# Mutations in an antibody Fv against a Streptomyces transporter

The target was a Streptomyces transporter, possibly just one domain of it. The site covered part of a helix, the loop after it, and neighbouring strands with an intervening loop.

Target sequence: MEYPYVEVQARNTDGSRATVTFQFAGGDLPVSEADIVTAVSERLAAVPGVTGVTATRHHVEQTPL

Starting Fv: VH: EVQLVESGGGLVQPGRSLRLSCTASGFTSPPPLMDWVRQAPGKGLEWVAEIDKFGDTIHTEYAESVKGRFTISRDDSKSIVYLQMNSLRTEDTALYYCTKIGVPASEGESEHDLNVWGKGTTVTVSS VL: DIQMTQSPSSVSASVGDRVTITCRASQSVLFLLNWYQQKPGKAPKLLIYKATNLYSGVPSRFSGSGSGTDFTLTISSLQPEDFASYFCQQINDFVKTFGGGTKVEME

Structure prediction before any mutation:
Amino acid sequence: MEYPYVEVQARNTDGSRATVTFQFAGGDLPVSEADIVTAVSERLAAVPGVTGVTATRHHVEQTPL
Amino acid sequence: EVQLVESGGGLVQPGRSLRLSCTASGFTSPPPLMDWVRQAPGKGLEWVAEIDKFGDTIHTEYAESVKGRFTISRDDSKSIVYLQMNSLRTEDTALYYCTKIGVPASEGESEHDLNVWGKGTTVTVSS
Amino acid sequence: DIQMTQSPSSVSASVGDRVTITCRASQSVLFLLNWYQQKPGKAPKLLIYKATNLYSGVPSRFSGSGSGTDFTLTISSLQPEDFASYFCQQINDFVKTFGGGTKVEME
Repeated sequence: MEYPYVEVQARNTDGSRATVTFQFAGGDLPVSEADIVTAVSERLAAVPGVTGVTATRHHVEQTPL
Repeated sequence: EVQLVESGGGLVQPGRSLRLSCTASGFTSPPPLMDWVRQAPGKGLEWVAEIDKFGDTIHTEYAESVKGRFTISRDDSKSIVYLQMNSLRTEDTALYYCTKIGVPASEGESEHDLNVWGKGTTVTVSS
Repeated sequence: DIQMTQSPSSVSASVGDRVTITCRASQSVLFLLNWYQQKPGKAPKLLIYKATNLYSGVPSRFSGSGSGTDFTLTISSLQPEDFASYFCQQINDFVKTFGGGTKVEME
């Protein structure tokens, strides 16, 4: 997946897991990347037995020397 | 009946090591997620470490207070989770629980839904 | 690590009183928060899971509310067996932090 992207991981007490990866392109619709992360996280957290939801933004930084 | 039993506690001097064991019984298979939680005398609960098995992959997490000194591990053939405690300090003195932190699904019929705690094993670190 | 601030640290109450205990998280834990009861010399017992759901066998006088960062445990009418310590625990993160505890004691 090309950078940047978001990875949302959920784990269940039964040992099962889910991973959602997506790119948020934005635009002028009044919705943010954070709004989408929250919606995904809440949906995963609602799955019975889920005991952890983490979100990570993957990006590349290039710093001039 | 599902049960967790801790053992291996004792009195040790600062700087020494102990290994705690948590034996799981009555489960149809070893729980994927297991935690250690400690309680100093007269104090609250402090989460210590978690081991999470996903297929052949093991993830571990530690409280900052123990990171680098404690190691959680498991032996599923024996249904045991271990806590190796190195470089012990007086502030590590506590009753150590192992626990399976489960949250019920809608019907709550699976053993994965059970919230299970052992009775704890006491670790005393003093000169 | 997500810090959980629990208040009050203790409360003196009588049988029949309404008791309210709060937890505040340093960042959102969604609704992934458990409440436990602990009596002296005993392991903690789960009361409420995922902020609002009663665990099996827990009396209906216990209720939980809140989401995000602010959570409340309420005992609608305190019973003699409810004198105990209560702890919140966030279960959203892989690091599953507890609140500092609230001791409910007889006035």

Numbering is sequential along each chain, rather than by an antibody scheme. Binder residues are labelled heavy or light. All structures and binding changes were computed predictions, not measurements.

## Trial 1: heavy V103E

Heavy Val103, in CDR-H3, lay against target Gly49 and Thr51. With V103E, the predicted association improved greatly, and this variant became the reference, the best design so far. The glutamate rested on target Pro48 and Gly49 and hydrogen-bonded to the Gly49 backbone, while heavy Ile101 reached target Thr13. The exposed loop backbone probably suited a polar partner, which valine's side chain could not provide.

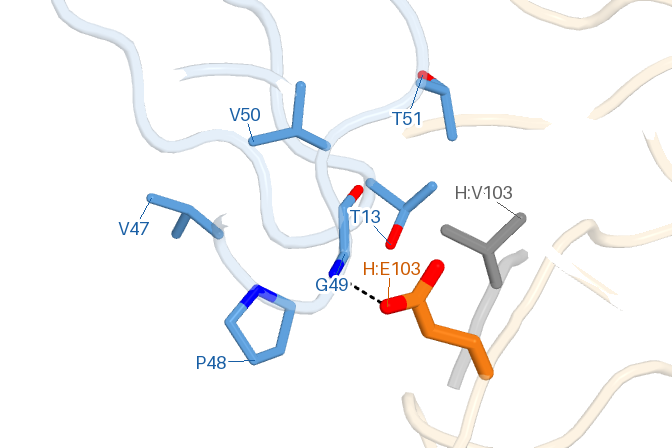
Heavy V103E near target Pro48, Gly49 and Thr51, with the old side chain gray, the new one orange and target residues blue. In every panel, a dashed line is a polar contact in that particular model; a bond that most other predictions lack is treated as absent in the text.

## Trial 2: light L32E and F94Y

Light Leu32 (CDR-L1) touched target Ala45, and light Phe94 (CDR-L3) touched target Arg11. With L32E and F94Y, modelled affinity fell sharply. No reliable pose emerged, so contacts could not explain the loss, though burying a charge beside the helix may have contributed.

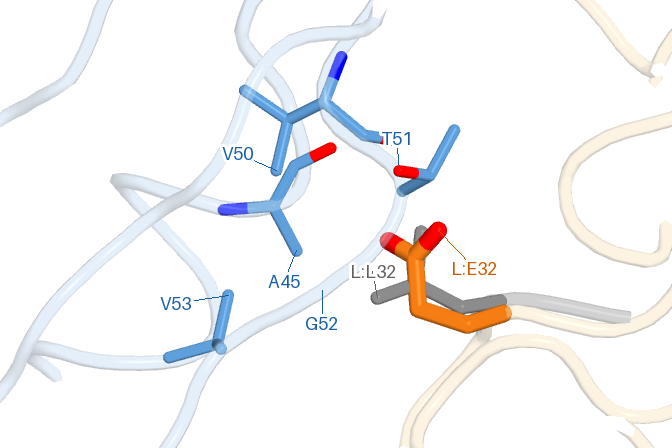
Light L32E overlaid on the reference pose, near target Ala45 and Val53.

## Trial 3: heavy H112R and light L30Y

Heavy His112 (CDR-H3) had no consistent contact, while light Leu30 (CDR-L1) met target Ser41 and Val53. The predicted effect of the pair was detrimental. The arginine formed a salt bridge with target Asp14, and the tyrosine hydrogen-bonded to target Ser41 but left Val53. These mostly attractive contacts did not account for the decline.

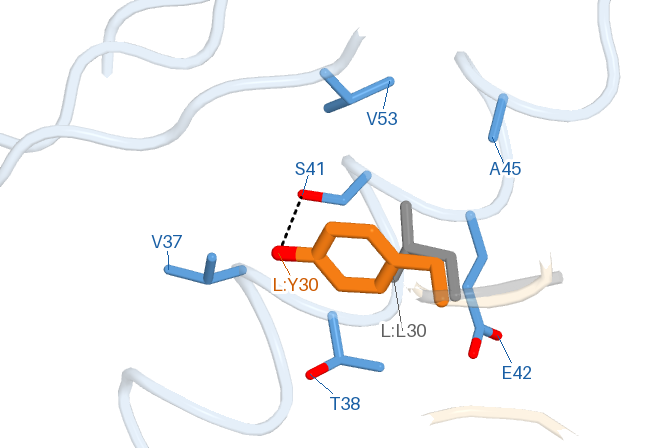
Light L30Y beside target Thr38, Ser41 and Glu42.

## Trial 4: light K50H

Light Lys50, in CDR-L2, hydrogen-bonded to the backbone of target Ala45, Val47 and Val50. Given K50H, expected binding was greatly diminished. Histidine kept only the Val50 bond, and heavy Glu103 lost its bond to target Gly49. Lysine's long, positive side chain probably capped the carbonyls at the helix end in a way a short ring could not.

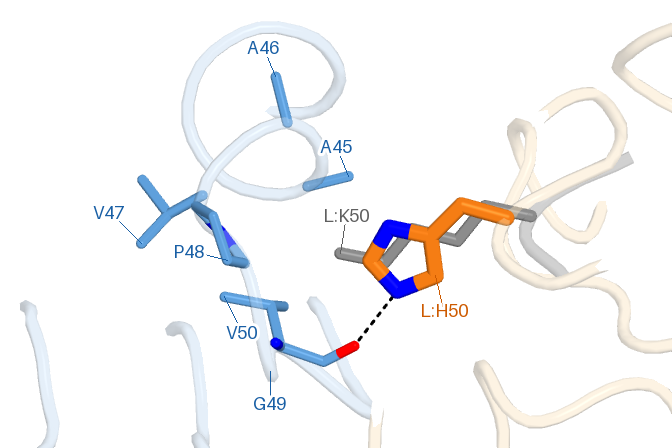
Light K50H beside target Ala45, Val47 and Val50.

## Trial 5: heavy E103V and light F31K

Heavy Glu103 held target Pro48 and Gly49, and light Phe31 (CDR-L1) covered target Glu42, Ala45 and Ala46. With both mutations, the modelled association deteriorated badly. Valine touched target Thr13, Gly49 and Thr51 without a hydrogen bond, and lysine found no stable partner. Losing the loop bond and the helix packing probably both hurt.

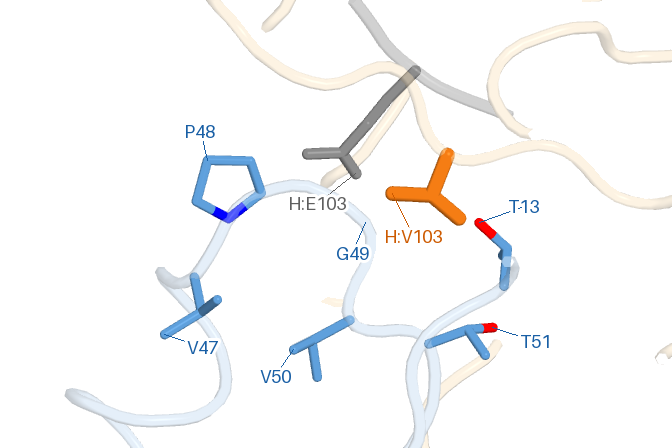
Heavy E103V near target Thr13, Gly49 and Thr51.

## Trial 6: light L32F

Light Leu32 sat against target Ala45. With L32F, predicted affinity fell steeply. The binder could not be placed with confidence, so there were no contacts to interpret. Since phenylalanine is also hydrophobic, its size or shape was the likelier problem.

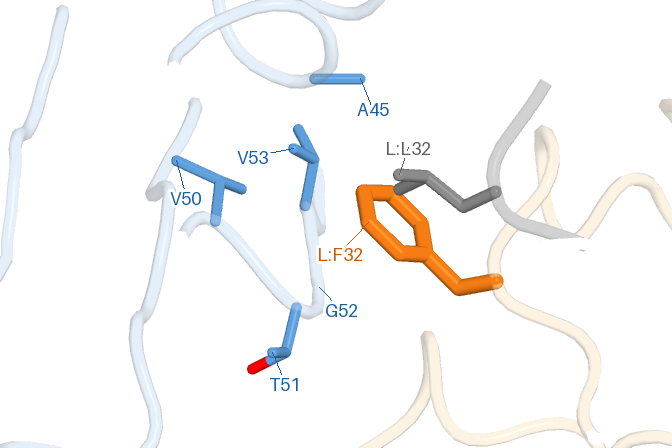
Light L32F near target Ala45, Val50 and Val53.

## Trial 7: light L30F

Light Leu30 spanned target Ser41 and Val53. The computed effect of L30F on affinity was detrimental. The ring kept only Ser41, suggesting that it fitted between helix and strand less well than leucine.

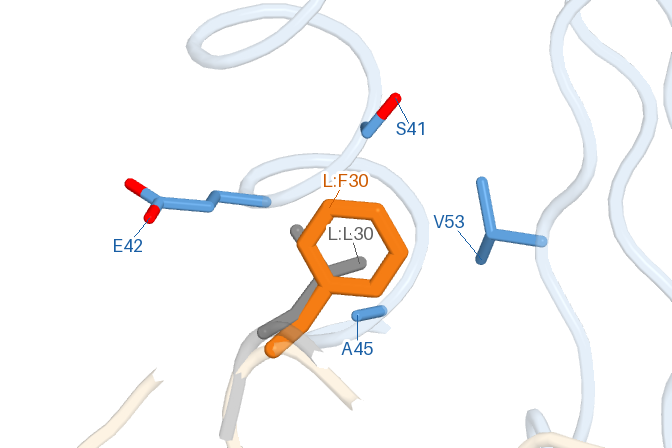
Light L30F near target Ser41 and Val53.

## Trial 8: light L30I and I91L

Light Leu30 contacted target Ser41 and Val53, while light Ile91 (CDR-L3) grazed target Thr51 and Gly52. Given L30I and I91L, binding was expected to weaken. Light Ile30 lay along target Ser41, Glu42 and Ala45, and light Leu91 met target Thr51. Branching nearer the backbone may have suited light position 30 poorly, but neither mutation was tested alone.

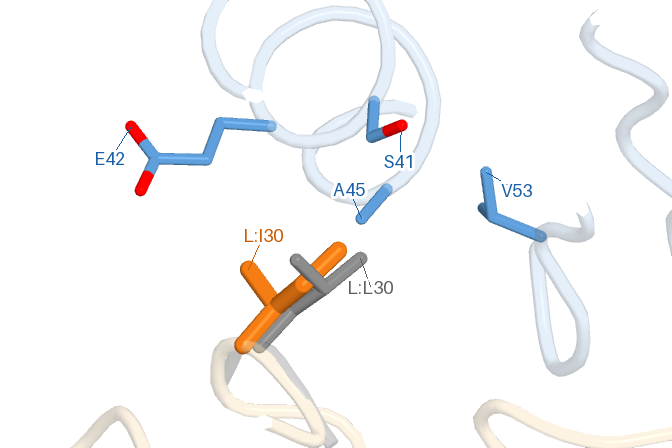
Light L30I beside target Ser41, Glu42 and Ala45.

## Trial 9: heavy P32T and D52Q

Heavy Pro32 (CDR-H1) rested on target Asp14 and Gly15, and heavy Asp52 (CDR-H2) formed a salt bridge with target Arg17. With P32T and D52Q, the predicted association held about level, and the reference was kept. Threonine bonded to the backbone of target Thr13 and glutamine to that of target Asn12, perhaps offsetting the lost bridge.

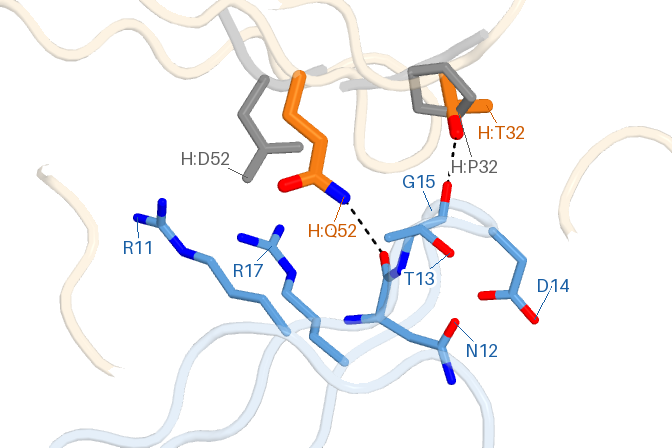
Heavy P32T and D52Q near target Asn12, Thr13 and Arg17.

## Trial 10: light I91L and N92K

Light Ile91 skimmed target Thr51 and Gly52, and neighbouring light Asn92 hydrogen-bonded to target Arg11 and Val53. With I91L and N92K, predicted affinity rose, and both entered the reference. Leucine contacted target Thr51. Lysine lay against target Val53 and bonded to it, including backbone to backbone, while heavy Glu50 and Asp52 gained salt bridges to target Arg11. Better pairing with the strand plausibly helped, although the credit belonged to the two mutations together.

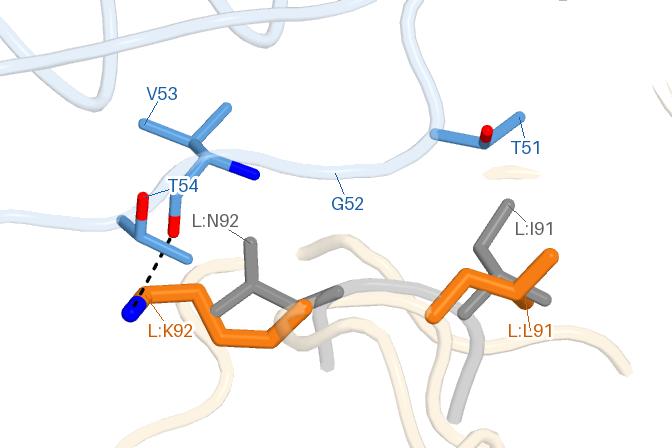
Light N92K and I91L along target Thr51 to Thr54.

## Trial 11: light L30F and F94Y

Light Leu30 now touched only target Ser41, and light Phe94 leaned on target Arg11. The modelled effect of these mutations was unfavorable. Phenylalanine spread across target Thr38, Ser41 and Glu42, and tyrosine hydrogen-bonded to target Thr54, but light Lys92 lost a bond to target Val53. L30F had already hurt alone, making it the likelier cause.

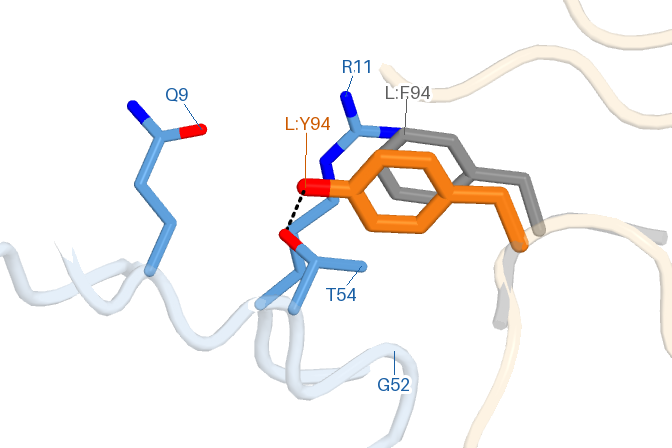
Light F94Y near target Arg11, Gly52 and Thr54.

## Trial 12: heavy F54E and light L91I

Heavy Phe54 (CDR-H2) lay on target Arg17, and light Leu91 on target Thr51. Given F54E and L91I, expected binding improved, and this became the reference. Glutamate kept the Arg17 contact and added a salt bridge, while the restored isoleucine still met Thr51. Heavy Leu33 and His59 reached target Thr13 and Arg17 respectively, and light Lys50 regained a bond to target Val50. Charge pairing was a plausible reason, though F54E was never isolated.

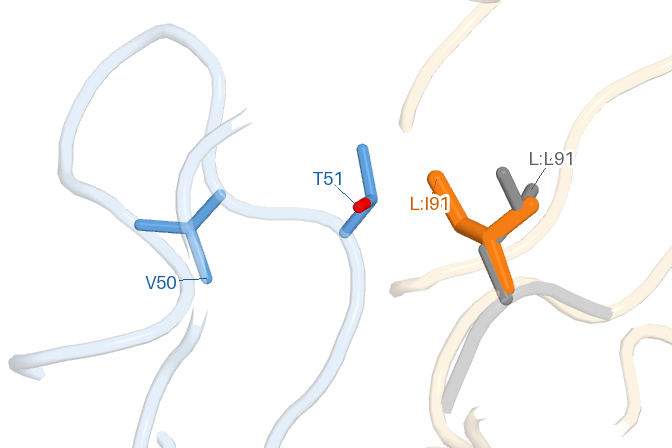
Light L91I beside target Val50 and Thr51.

## Trial 13: light D93S

Light Asp93, in CDR-L3, only brushed target Thr51 and Thr54. With D93S, the computed association seemed to hold, and the reference stayed. Serine made no lasting contact, suggesting that this side chain contributed little.

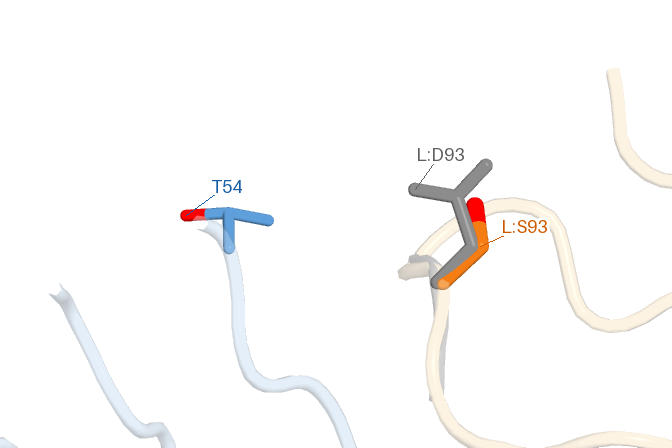
Light D93S near target Thr54.

## Trial 14: heavy H59Y and light I91V

Heavy His59 (CDR-H2) touched target Arg17, and light Ile91 touched target Thr51. With H59Y and I91V, predicted affinity fell. Tyrosine stayed on Arg17, while valine exchanged the Thr51 packing for a backbone bond with target Gly52. Light Lys50 also lost its bond to target Val50, so the shorter valine may have supported this region less well.

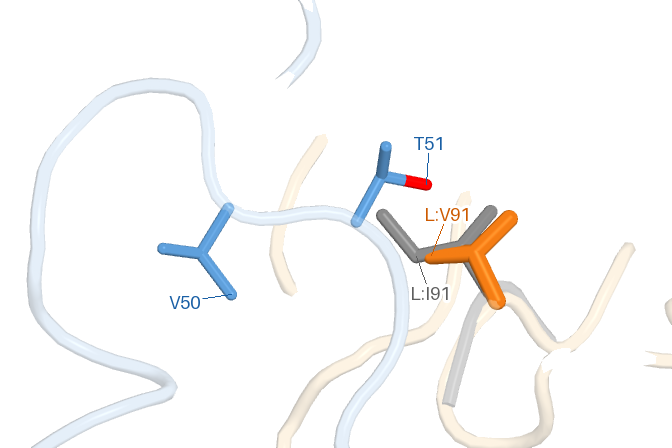
Light I91V beside target Val50 and Thr51.

## Trial 15: heavy P32T and light L30E

Heavy Pro32 covered target Asp14 and Gly15, and light Leu30 met target Ser41. The predicted effect of the pair was strongly detrimental. Threonine again bonded to the target Thr13 backbone, heavy Leu33 lost its contact there, and glutamate sat against target Glu42. Like-charge repulsion was the main suspect, since P32T had been tolerated alongside heavy D52Q.

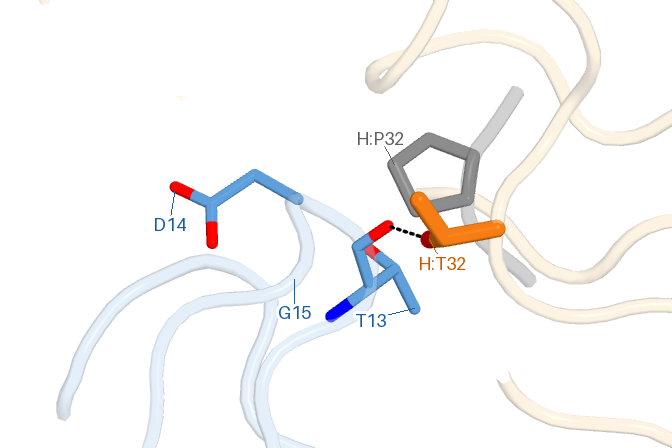
Heavy P32T beside target Thr13, Asp14 and Gly15.

## Trial 16: heavy E103I and light L30R

Heavy Glu103 bonded to the target Gly49 backbone, and light Leu30 rested on target Ser41. Given E103I and L30R, much weaker binding was expected. Isoleucine touched target Thr13 and Gly49 without that bond, arginine lay on target Thr38 and Ser41, and light Phe31 left target Glu42. As with valine, a nonpolar heavy residue 103 probably accounted for part of the loss.

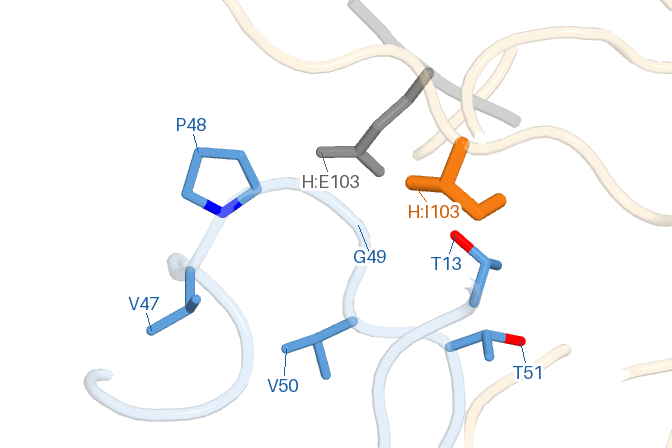
Heavy E103I near target Thr13, Pro48 and Gly49.

## Trial 17: heavy P32G and light K50F

Heavy Pro32 contacted target Asp14 and Gly15, and light Lys50 bonded to target Ala45, Val47 and Val50. With P32G and K50F, the predicted association deteriorated severely. The pose was too uncertain to read, but phenylalanine cannot donate lysine's hydrogen bonds, and glycine may have loosened CDR-H1.

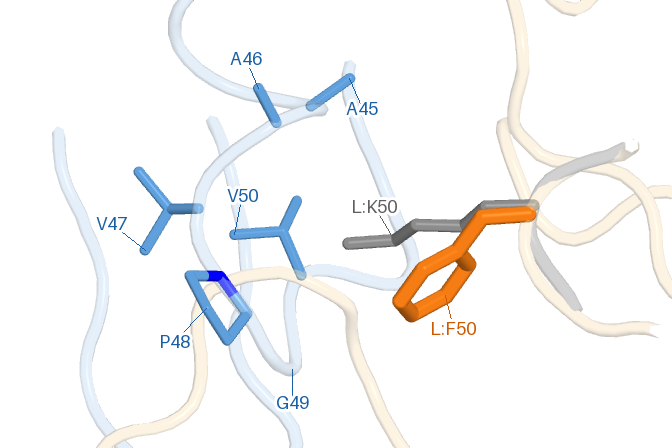
Light K50F overlaid on the reference pose, near target Ala45, Val47 and Val50.

## The resulting design: heavy F54E and V103E, light N92K

The trial 12 variant was the best overall, with a confidently modelled interface and far better predicted binding than the start.

Final Fv: VH: EVQLVESGGGLVQPGRSLRLSCTASGFTSPPPLMDWVRQAPGKGLEWVAEIDKEGDTIHTEYAESVKGRFTISRDDSKSIVYLQMNSLRTEDTALYYCTKIGEPASEGESEHDLNVWGKGTTVTVSS VL: DIQMTQSPSSVSASVGDRVTITCRASQSVLFLLNWYQQKPGKAPKLLIYKATNLYSGVPSRFSGSGSGTDFTLTISSLQPEDFASYFCQQIKDFVKTFGGGTKVEME

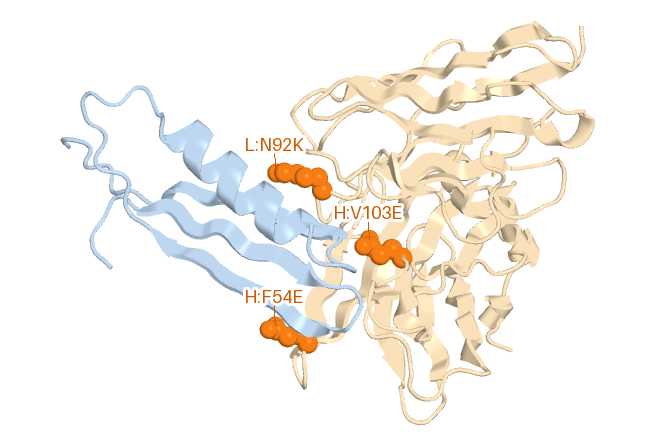
The final complex, with the target pale blue, the binder pale orange and side chains that differ from the start as orange spheres.

## What this target wants from a binder

The predictions most clearly favored polar partners for the target backbone from Ala45 to Val50: lysine at light 50 and glutamate at heavy 103, each supported by a single mutation. Along the helix, they favored hydrophobic packing by light Leu30, Phe31 and Leu32.

On the less direct evidence of contacts and paired mutations, they also favored acidic residues at heavy 50, 52 and 54 facing target Arg11 and Arg17, with light Ile91 and Lys92 against the target strand at Thr51 and Val53.

The predictions argued against aromatic rings at light 30, 32 and 50, and nonpolar residues at heavy 103. Charges at light 30 to 32 also looked best avoided, although they were only tried alongside other mutations.